The target is a DUF2383 domain-containing protein from Eubacteriales, possibly a single domain of it.

Target sequence: MKDDCTLLNHIRQTTEMGVEGIDSVMEYADGSFRQALEQQRTEYRKLHDSADTLLRRHNGVPEDLSSFAKWSSELSAGLKTMMDSSQSNLARMMIEGSTMGVTKSLQTMKTCDVRDKAVSNLAEKLLATEQANIDQMKTFL

The starting minibinder has 74 residues: ESLYEKLEKSGYSDEKKEVLKEIFEYVEEKSKSTNSKKIEIVEKVLEKVLKEGGSVSYYALEFLKFRVQMFLNQ

Predicted structure:
Amino acid sequence: MKDDCTLLNHIRQTTEMGVEGIDSVMEYADGSFRQALEQQRTEYRKLHDSADTLLRRHNGVPEDLSSFAKWSSELSAGLKTMMDSSQSNLARMMIEGSTMGVTKSLQTMKTCDVRDKAVSNLAEKLLATEQANIDQMKTFL
Amino acid sequence: ESLYEKLEKSGYSDEKKEVLKEIFEYVEEKSKSTNSKKIEIVEKVLEKVLKEGGSVSYYALEFLKFRVQMFLNQ
């Protein structure tokens, strides 16, 4: 139960990070690259909502990233004019973010003794989603 | 006053301080090879984080570290 909530909060936070990362680069994206980012953002929101629902069922306390969103937005705004906004560089940044998501998720899954199969299945779905996102972004390098 | 000196006054727990020190070390390393205006912008954000009185969660600091790394790794 405690480990179930830890993994669920990790999923919520990783997907919040995914949405924030996409939103920070969306204004530079067009064409099929933009469509891919919009699709990835939708998938992150679905995973977030699923993890949130399970967290509530486990009576878990949400560990919010609201202060992170503020500071991340300030970084993005402050760096806007110095950003390498080429599609290749933005795709590289997305790949790096998704790779961190994979490694942090694997580490968290190894240290958590999760009892609820729905929680472990959702974590596996996050891993598959992050890997698919990496593969998709490679086509834009 | 350095970011490290501000950190000591910041109200962050020891665990959170270690994450912030990792961010400061990364910024220091990258300042050798990165546009000084980028470094200044990042440092200004870190100063604001230090003024939060220790309230930024451990997870939020870990993600901030990653975000700083991503932006400075261009």
């Amino acid at each position: 139960m405690k480990d179930d909530c830890t993994l669920l909060n990790h999923i919520r936070q990783t997907t919040e990070m995914g949405v924030e990362g996409i939103d920070s680069v969306m204004e530079y994206a067009d064409g099929s690259f933009r469509q891919a980012l919009e699709q990835q953002r939708t998938e992150y929101r679905k995973l977030h909502d699923s993890a949130d629902t399970l967290l509530r069922r486990h009576n878990g306390v949400p560990e919010d990233l609201s202060s992170f969103a503020k500071w991340s937005s300030e970084l993005s705004a402050g760096l806007k004019t110095m950003m390498d906004s080429s599609q290749s560089n933005l795709a590289r940044m997305m790949i790096e973010g998704s790779t961190m998501g994979v490694t942090k998720s694997l580490q968290t899954m190894k240290t958590c003794d999760v009892r609820d199969k729905a929680v472990s299945n959702l974590a596996e779905k996050l891993l598959a989603t992050e890997q698919a996102n990496i593969d998709q972004m490679k086509t834009f390098l | 006053e350095s970011l490290y000196e501000k950190l000591e006054k910041s109200g962050y727990s020891d665990e959170k301080k270690e994450v912030l020190k990792e961010i400061f070390e990364y910024v220091e390393e990258k300042s050798k090879s990165t546009n000084s205006k980028k470094i200044e912008i990042v440092e200004k954000v870190l100063e604001k984080v230090l003024k939060e009185g220790g309230s930024v969660s451990y997870y939020a600091l870990e993600f901030l570290k990653f975000r700083v790394q991503m932006f400075l790794n261009q």

The target's site is mostly helical. It offers hydrophobic side chains such as M17, F68, W71, L75, L79 and M100, alongside charged ones such as E74 and K104. The binder meets it mainly through helices 3 and 4. Every structure and binding outcome here comes from computation, not measurement.

## Mutant 1

Q: How would you characterise binding after changing the binder's I to D at position 41?

A: Greatly impaired, by prediction. I41, in helix 3, rests against target G78 and L79, and the mutant cannot be placed reliably. Burying a charge against this nonpolar patch is probably costly.

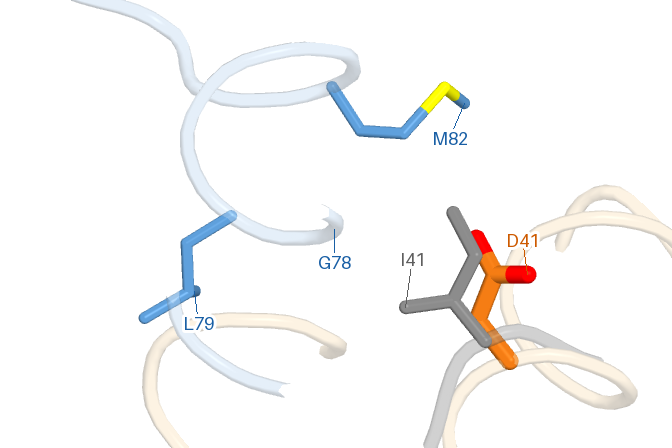
I to D at position 41 near target G78, L79 and M82, with the old side chain gray, the new orange and target residues blue. Only one of the repeated predictions is pictured each time, with dashes for its possible hydrogen bonds; the text follows the consensus of the predictions, so the two can differ.

## Mutant 2

Q: Would you expect Y to F at position 59 to destabilise the complex?

A: No, predicted stability is about the same. In helix 4, Y59 touches target Q13, while F59 also reaches H10, M17 and L65. Binder F63 loses Q13, however. The hydroxyl seems dispensable here, but we keep the starting design.

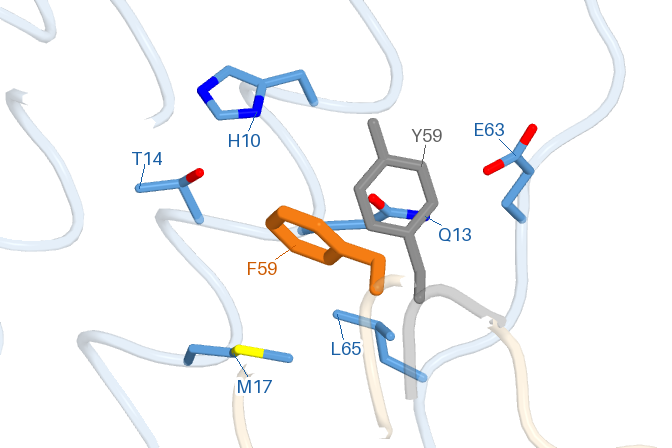
Y to F at position 59, with target H10, Q13, M17 and L65.

## Mutant 3

Q: Would the binder bind better or worse with K to M at position 48 and F to Q at 66?

A: Worse, the prediction suggests, with no dependable pose. K48 forms a salt bridge with target E74, which methionine cannot do. F66 covers target E96, G97 and M100, a surface that probably favors a flat ring. Either change could be responsible.

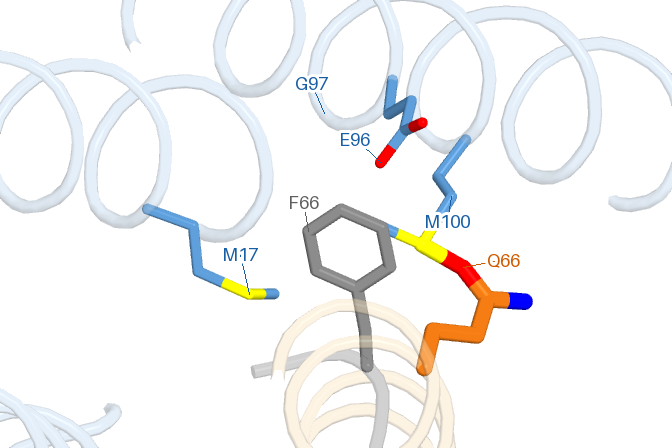
F to Q at position 66, with target E96, G97 and M100.

## Mutant 4

Q: Before ordering K to W at position 38 with Q to H at 74, what should we expect?

A: Predicted binding drops, and the pose is uncertain. K38 lies along target L79 and M82, while Q74, at the binder's end, hydrogen-bonds to the backbone of target D84. Rigid rings may fit poorly where flexible chains sat, but this pair cannot tell us which matters.

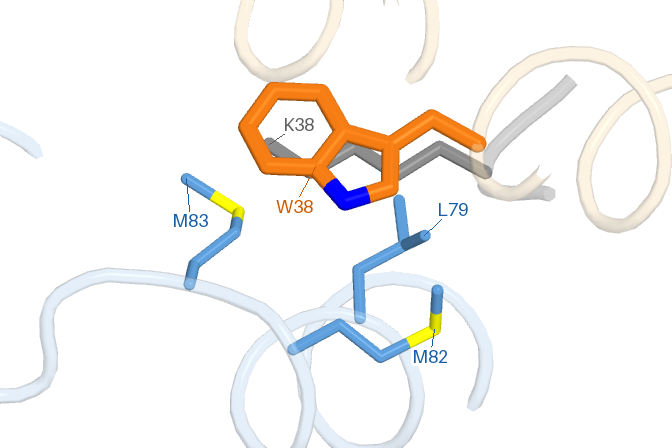
K to W at position 38, with target L79, M82 and M83.

## Mutant 5

Q: What follows from L to F at position 64, F to H at 71 and Q to N at 74?

A: Improved predicted binding, making this the best design so far. L64 only grazes target F68, W71 and L75, whereas F64 settles against them, plausibly filling a hydrophobic gap. H71 keeps target L75, S76 and L79 but gives up M83 and M93. N74 loses the bond to target D84. The changes share the credit.

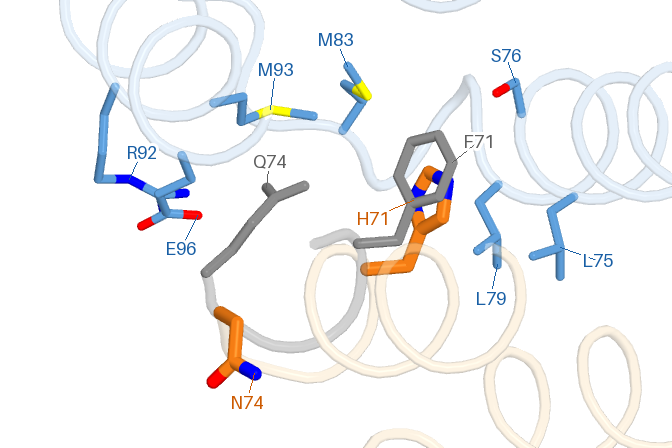
F to H at position 71 and Q to N at 74, with target L75, L79, M83 and R92.

## Mutant 6

Q: Is E to Y at position 52 likely to destabilise the complex?

A: No, computed stability stays similar. Both residues lean on target W71 from a binder loop, but tyrosine loses the hydrogen bond to target S67. Its ring may compensate, and the change is not kept.

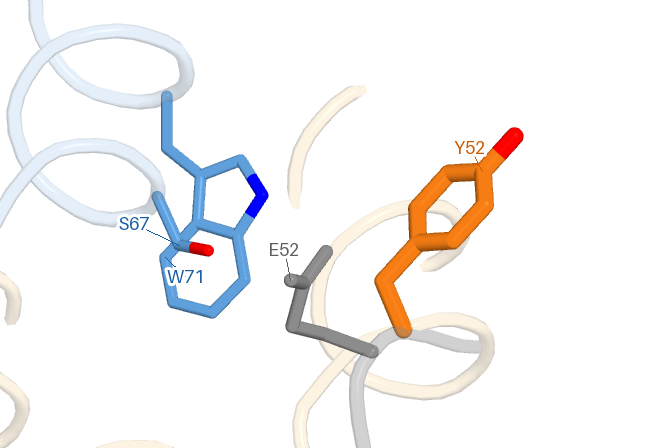
E to Y at position 52, with target S67 and W71.

## Mutant 7

Q: How would the binder fare against the target after S to L at position 57?

A: Far worse, by prediction, and no convincing pose emerges. S57 only brushes target Q13 and L65, so its contacts explain little. Perhaps leucine crowds the interface or disturbs the loop before helix 4.

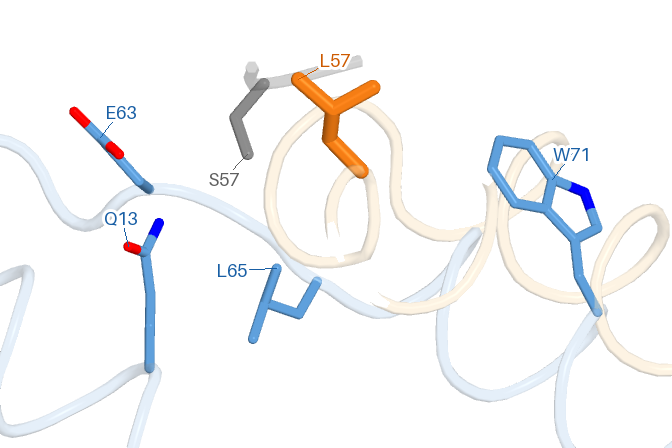
S to L at position 57, overlaid on the earlier pose, with target Q13, E63 and L65.

## Mutant 8

Q: Suppose we order K to W at position 38 alone: how does it compare with the best design so far?

A: Worse; predicted binding falls. W38 touches target L79 and M82 just as lysine does. Elsewhere, binder K37 gains target M82 and binder E62 loses its salt bridge to target K104. The cause is unclear, but extra bulk brings no new partners at position 38.

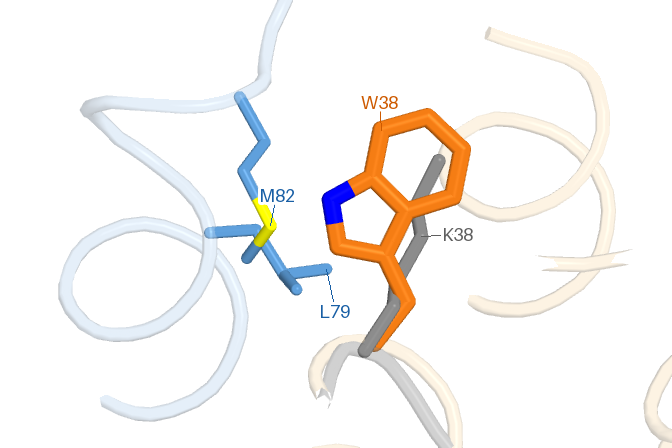
K to W at position 38, with target L79 and M82.

## Mutant 9

Q: How would you describe the effect of F to M at position 63?

A: Predicted binding improves, and we carry M63 forward. This helix 4 residue still meets target M17, F68 and M100, and a flexible hydrophobic chain may fit among them more easily than a ring. Binder E52 gains a salt bridge to target K70, and binder N73 a backbone hydrogen bond to target R92, though the bridge to target K104 is lost.

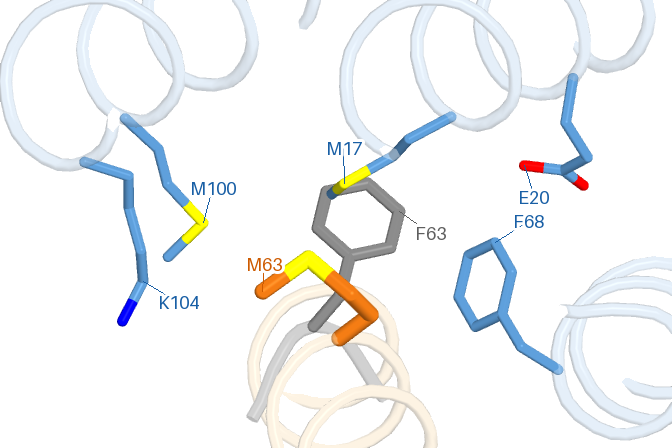
F to M at position 63, with target M17, F68 and M100.

## Mutant 10

Q: Would E to D at position 52 with N to I at 74 destabilise the complex?

A: No, it is predicted to be stabilised, and both changes are kept. The shorter D52 retains the salt bridge to target K70 and the hydrogen bond to W71, but loses S67. I74 gives up the bond to target D84 that N74 has by now formed. Binder S57 gains a hydrogen bond to target Q13, and binder Y59 reaches target H10 and T14, suggesting better seating.

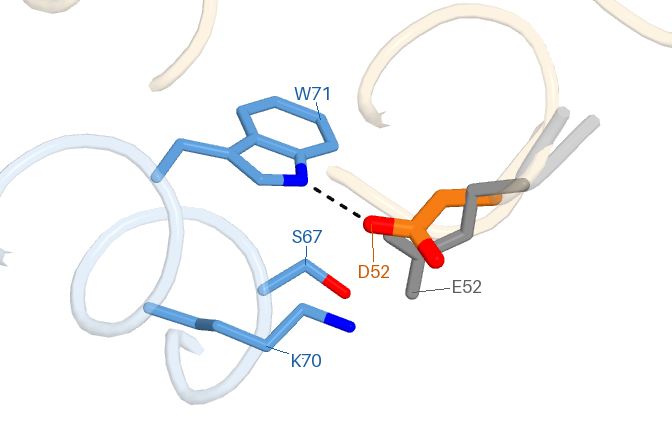
E to D at position 52, with target S67, K70 and W71.

## Mutant 11

Q: Is binding better or worse after E to N at position 62 and F to H at 64?

A: Far worse in the model, and the binder shifts. E62 only skims target M100 and K104, and N62 has no lasting contact. H64 hardly reaches target F68 and W71, which F64 presses against. A smaller, polar ring probably suits this aromatic patch poorly, although neither change is isolated.

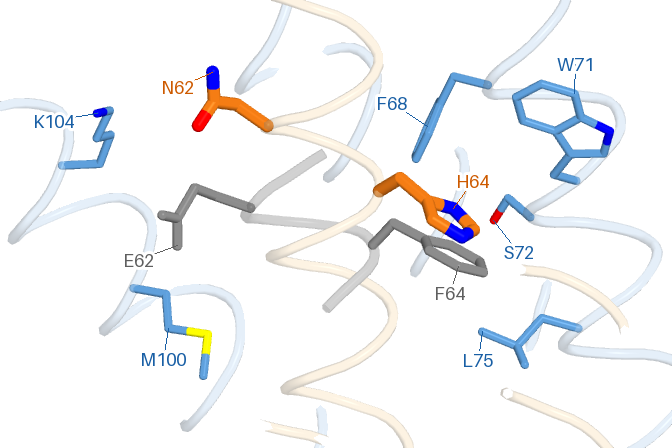
F to H at position 64 and E to N at 62, with target F68, W71, M100 and K104.

## Mutant 12

Q: If we order H to F at position 71, should we expect a gain or a loss?

A: A loss in predicted binding, so H71 stays. Both rings touch target L75 and L79, so local contacts do not explain it. Farther along helix 4, Y59 loses target H10 and T14, hinting that phenylalanine alters how the helix sits.

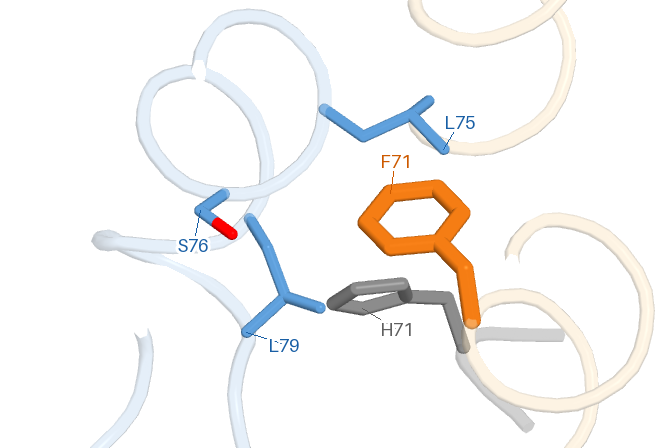
H to F at position 71, with target L75, S76 and L79.

## Mutant 13

Q: What is the binding outcome of I to N at position 74?

A: Improved, by prediction, giving a new best design so far. I74 scarcely meets target R92, whereas N74 nestles against target M83 and D84 and hydrogen-bonds to the D84 backbone, as isoleucine's side chain cannot. The design now differs from mutant 9 only by D52, so that change evidently helps.

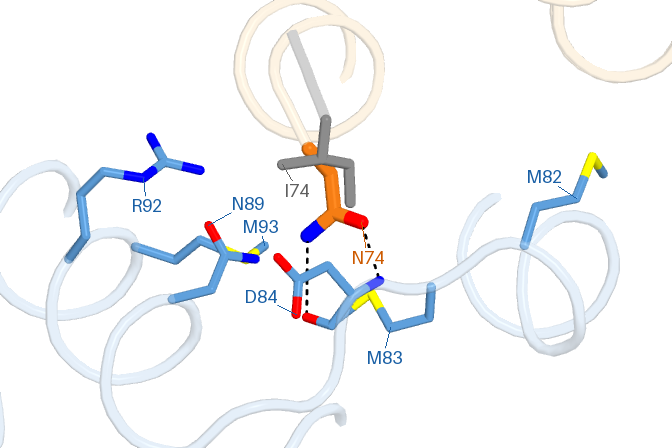
I to N at position 74, with target M83, D84 and R92.

## Mutant 14

Q: Would you expect Y to R at position 12, K to E at 48 and M to Q at 63 to destabilise the complex?

A: Yes, severely by prediction, leaving no trustworthy pose. Loop residue Y12 has little contact with target W71. E48 would turn attraction to target E74 into repulsion, and Q63 would bring a polar amide against target M17 and M100. We cannot apportion the blame.

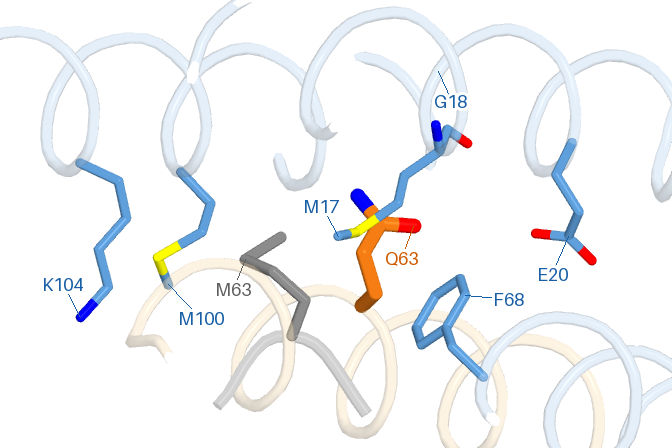
M to Q at position 63, overlaid on the earlier pose, with target M17, F68 and M100.

## Mutant 15

Q: Do V to I at position 49 and E to Y at 62 help or hurt?

A: They greatly hurt predicted binding. I49 still touches target W71, but binder V45 and V56 lose it, perhaps displaced by the added bulk. Y62 rests on target K104 without the salt bridge E62 now makes. Either change may contribute.

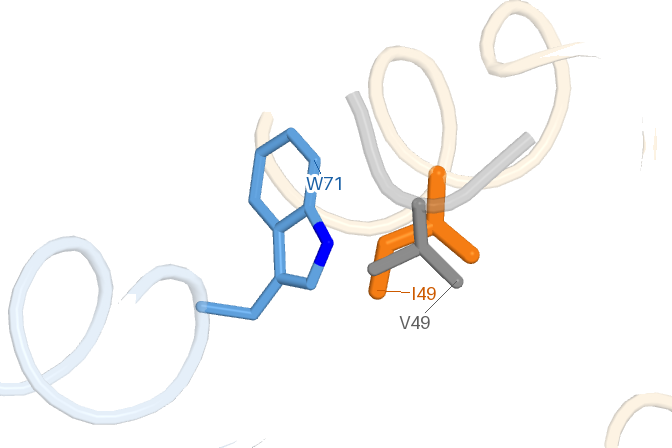
V to I at position 49, with target W71.

## Mutant 16

Q: Is a mutant with E to L at position 62, R to K at 67 and N to L at 74 worth ordering?

A: No; predicted binding drops sharply. Neither leucine holds the target, forfeiting the links to target K104 and D84. K67 keeps the salt bridge to target E20 but loses arginine's hydrogen bonds to S72 and the M17 backbone. These polar losses probably add up.

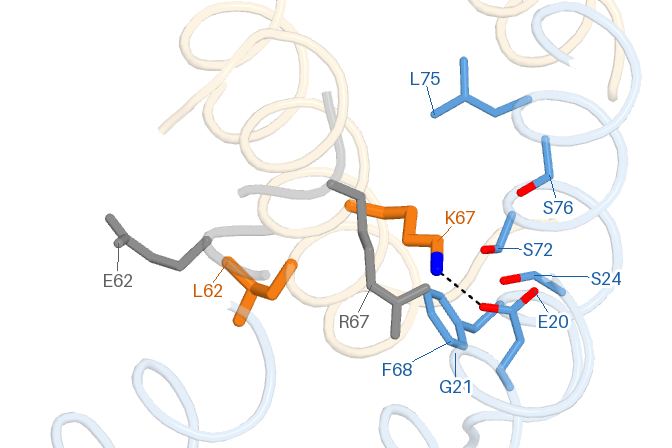
R to K at position 67 and E to L at 62, with target E20, F68 and S72.

## What the target wants

Mutant 13 is the best overall, with a confidently modelled interface and far better predicted binding than the start. It carries D52, M63, F64, H71 and N74: ESLYEKLEKSGYSDEKKEVLKEIFEYVEEKSKSTNSKKIEIVEKVLEKVLKDGGSVSYYALEMFKFRVQMHLNN

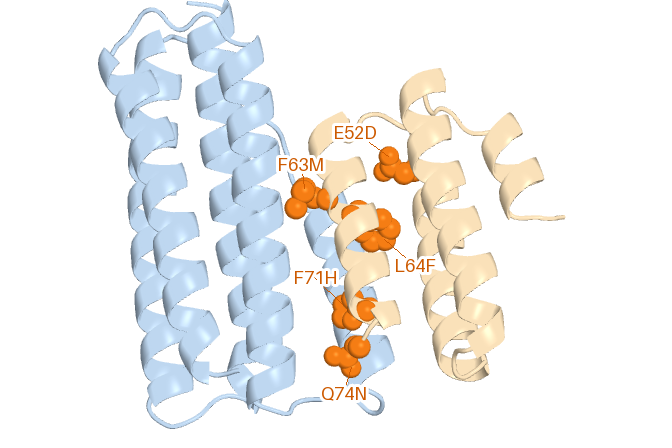
The final complex, target pale blue and binder pale orange, with side chains that differ from the start as orange spheres.

The predictions favor a hydrophobic centre. Binder I41 covers target G78 and L79, V45 and V49 meet target W71, F64 fills the space by target F68, W71 and L75, and F66 lies over target G97 and M100. Flexible methionine is preferred to phenylalanine at 63, and histidine to phenylalanine at 71.

Around that centre they favor polar partners: a short acid at 52, a small residue at 57 and an amide at 74 for target D84. Binder K48, E62 and R67 pair with target E74, K104 and E20, respectively, though they are only tested in combined changes.

The predictions argue against charge at 41, tryptophan at 38, leucine at 57 and a hydrophobic side chain at 74. More tentatively, they discourage polar replacements at 63, 64 and 66.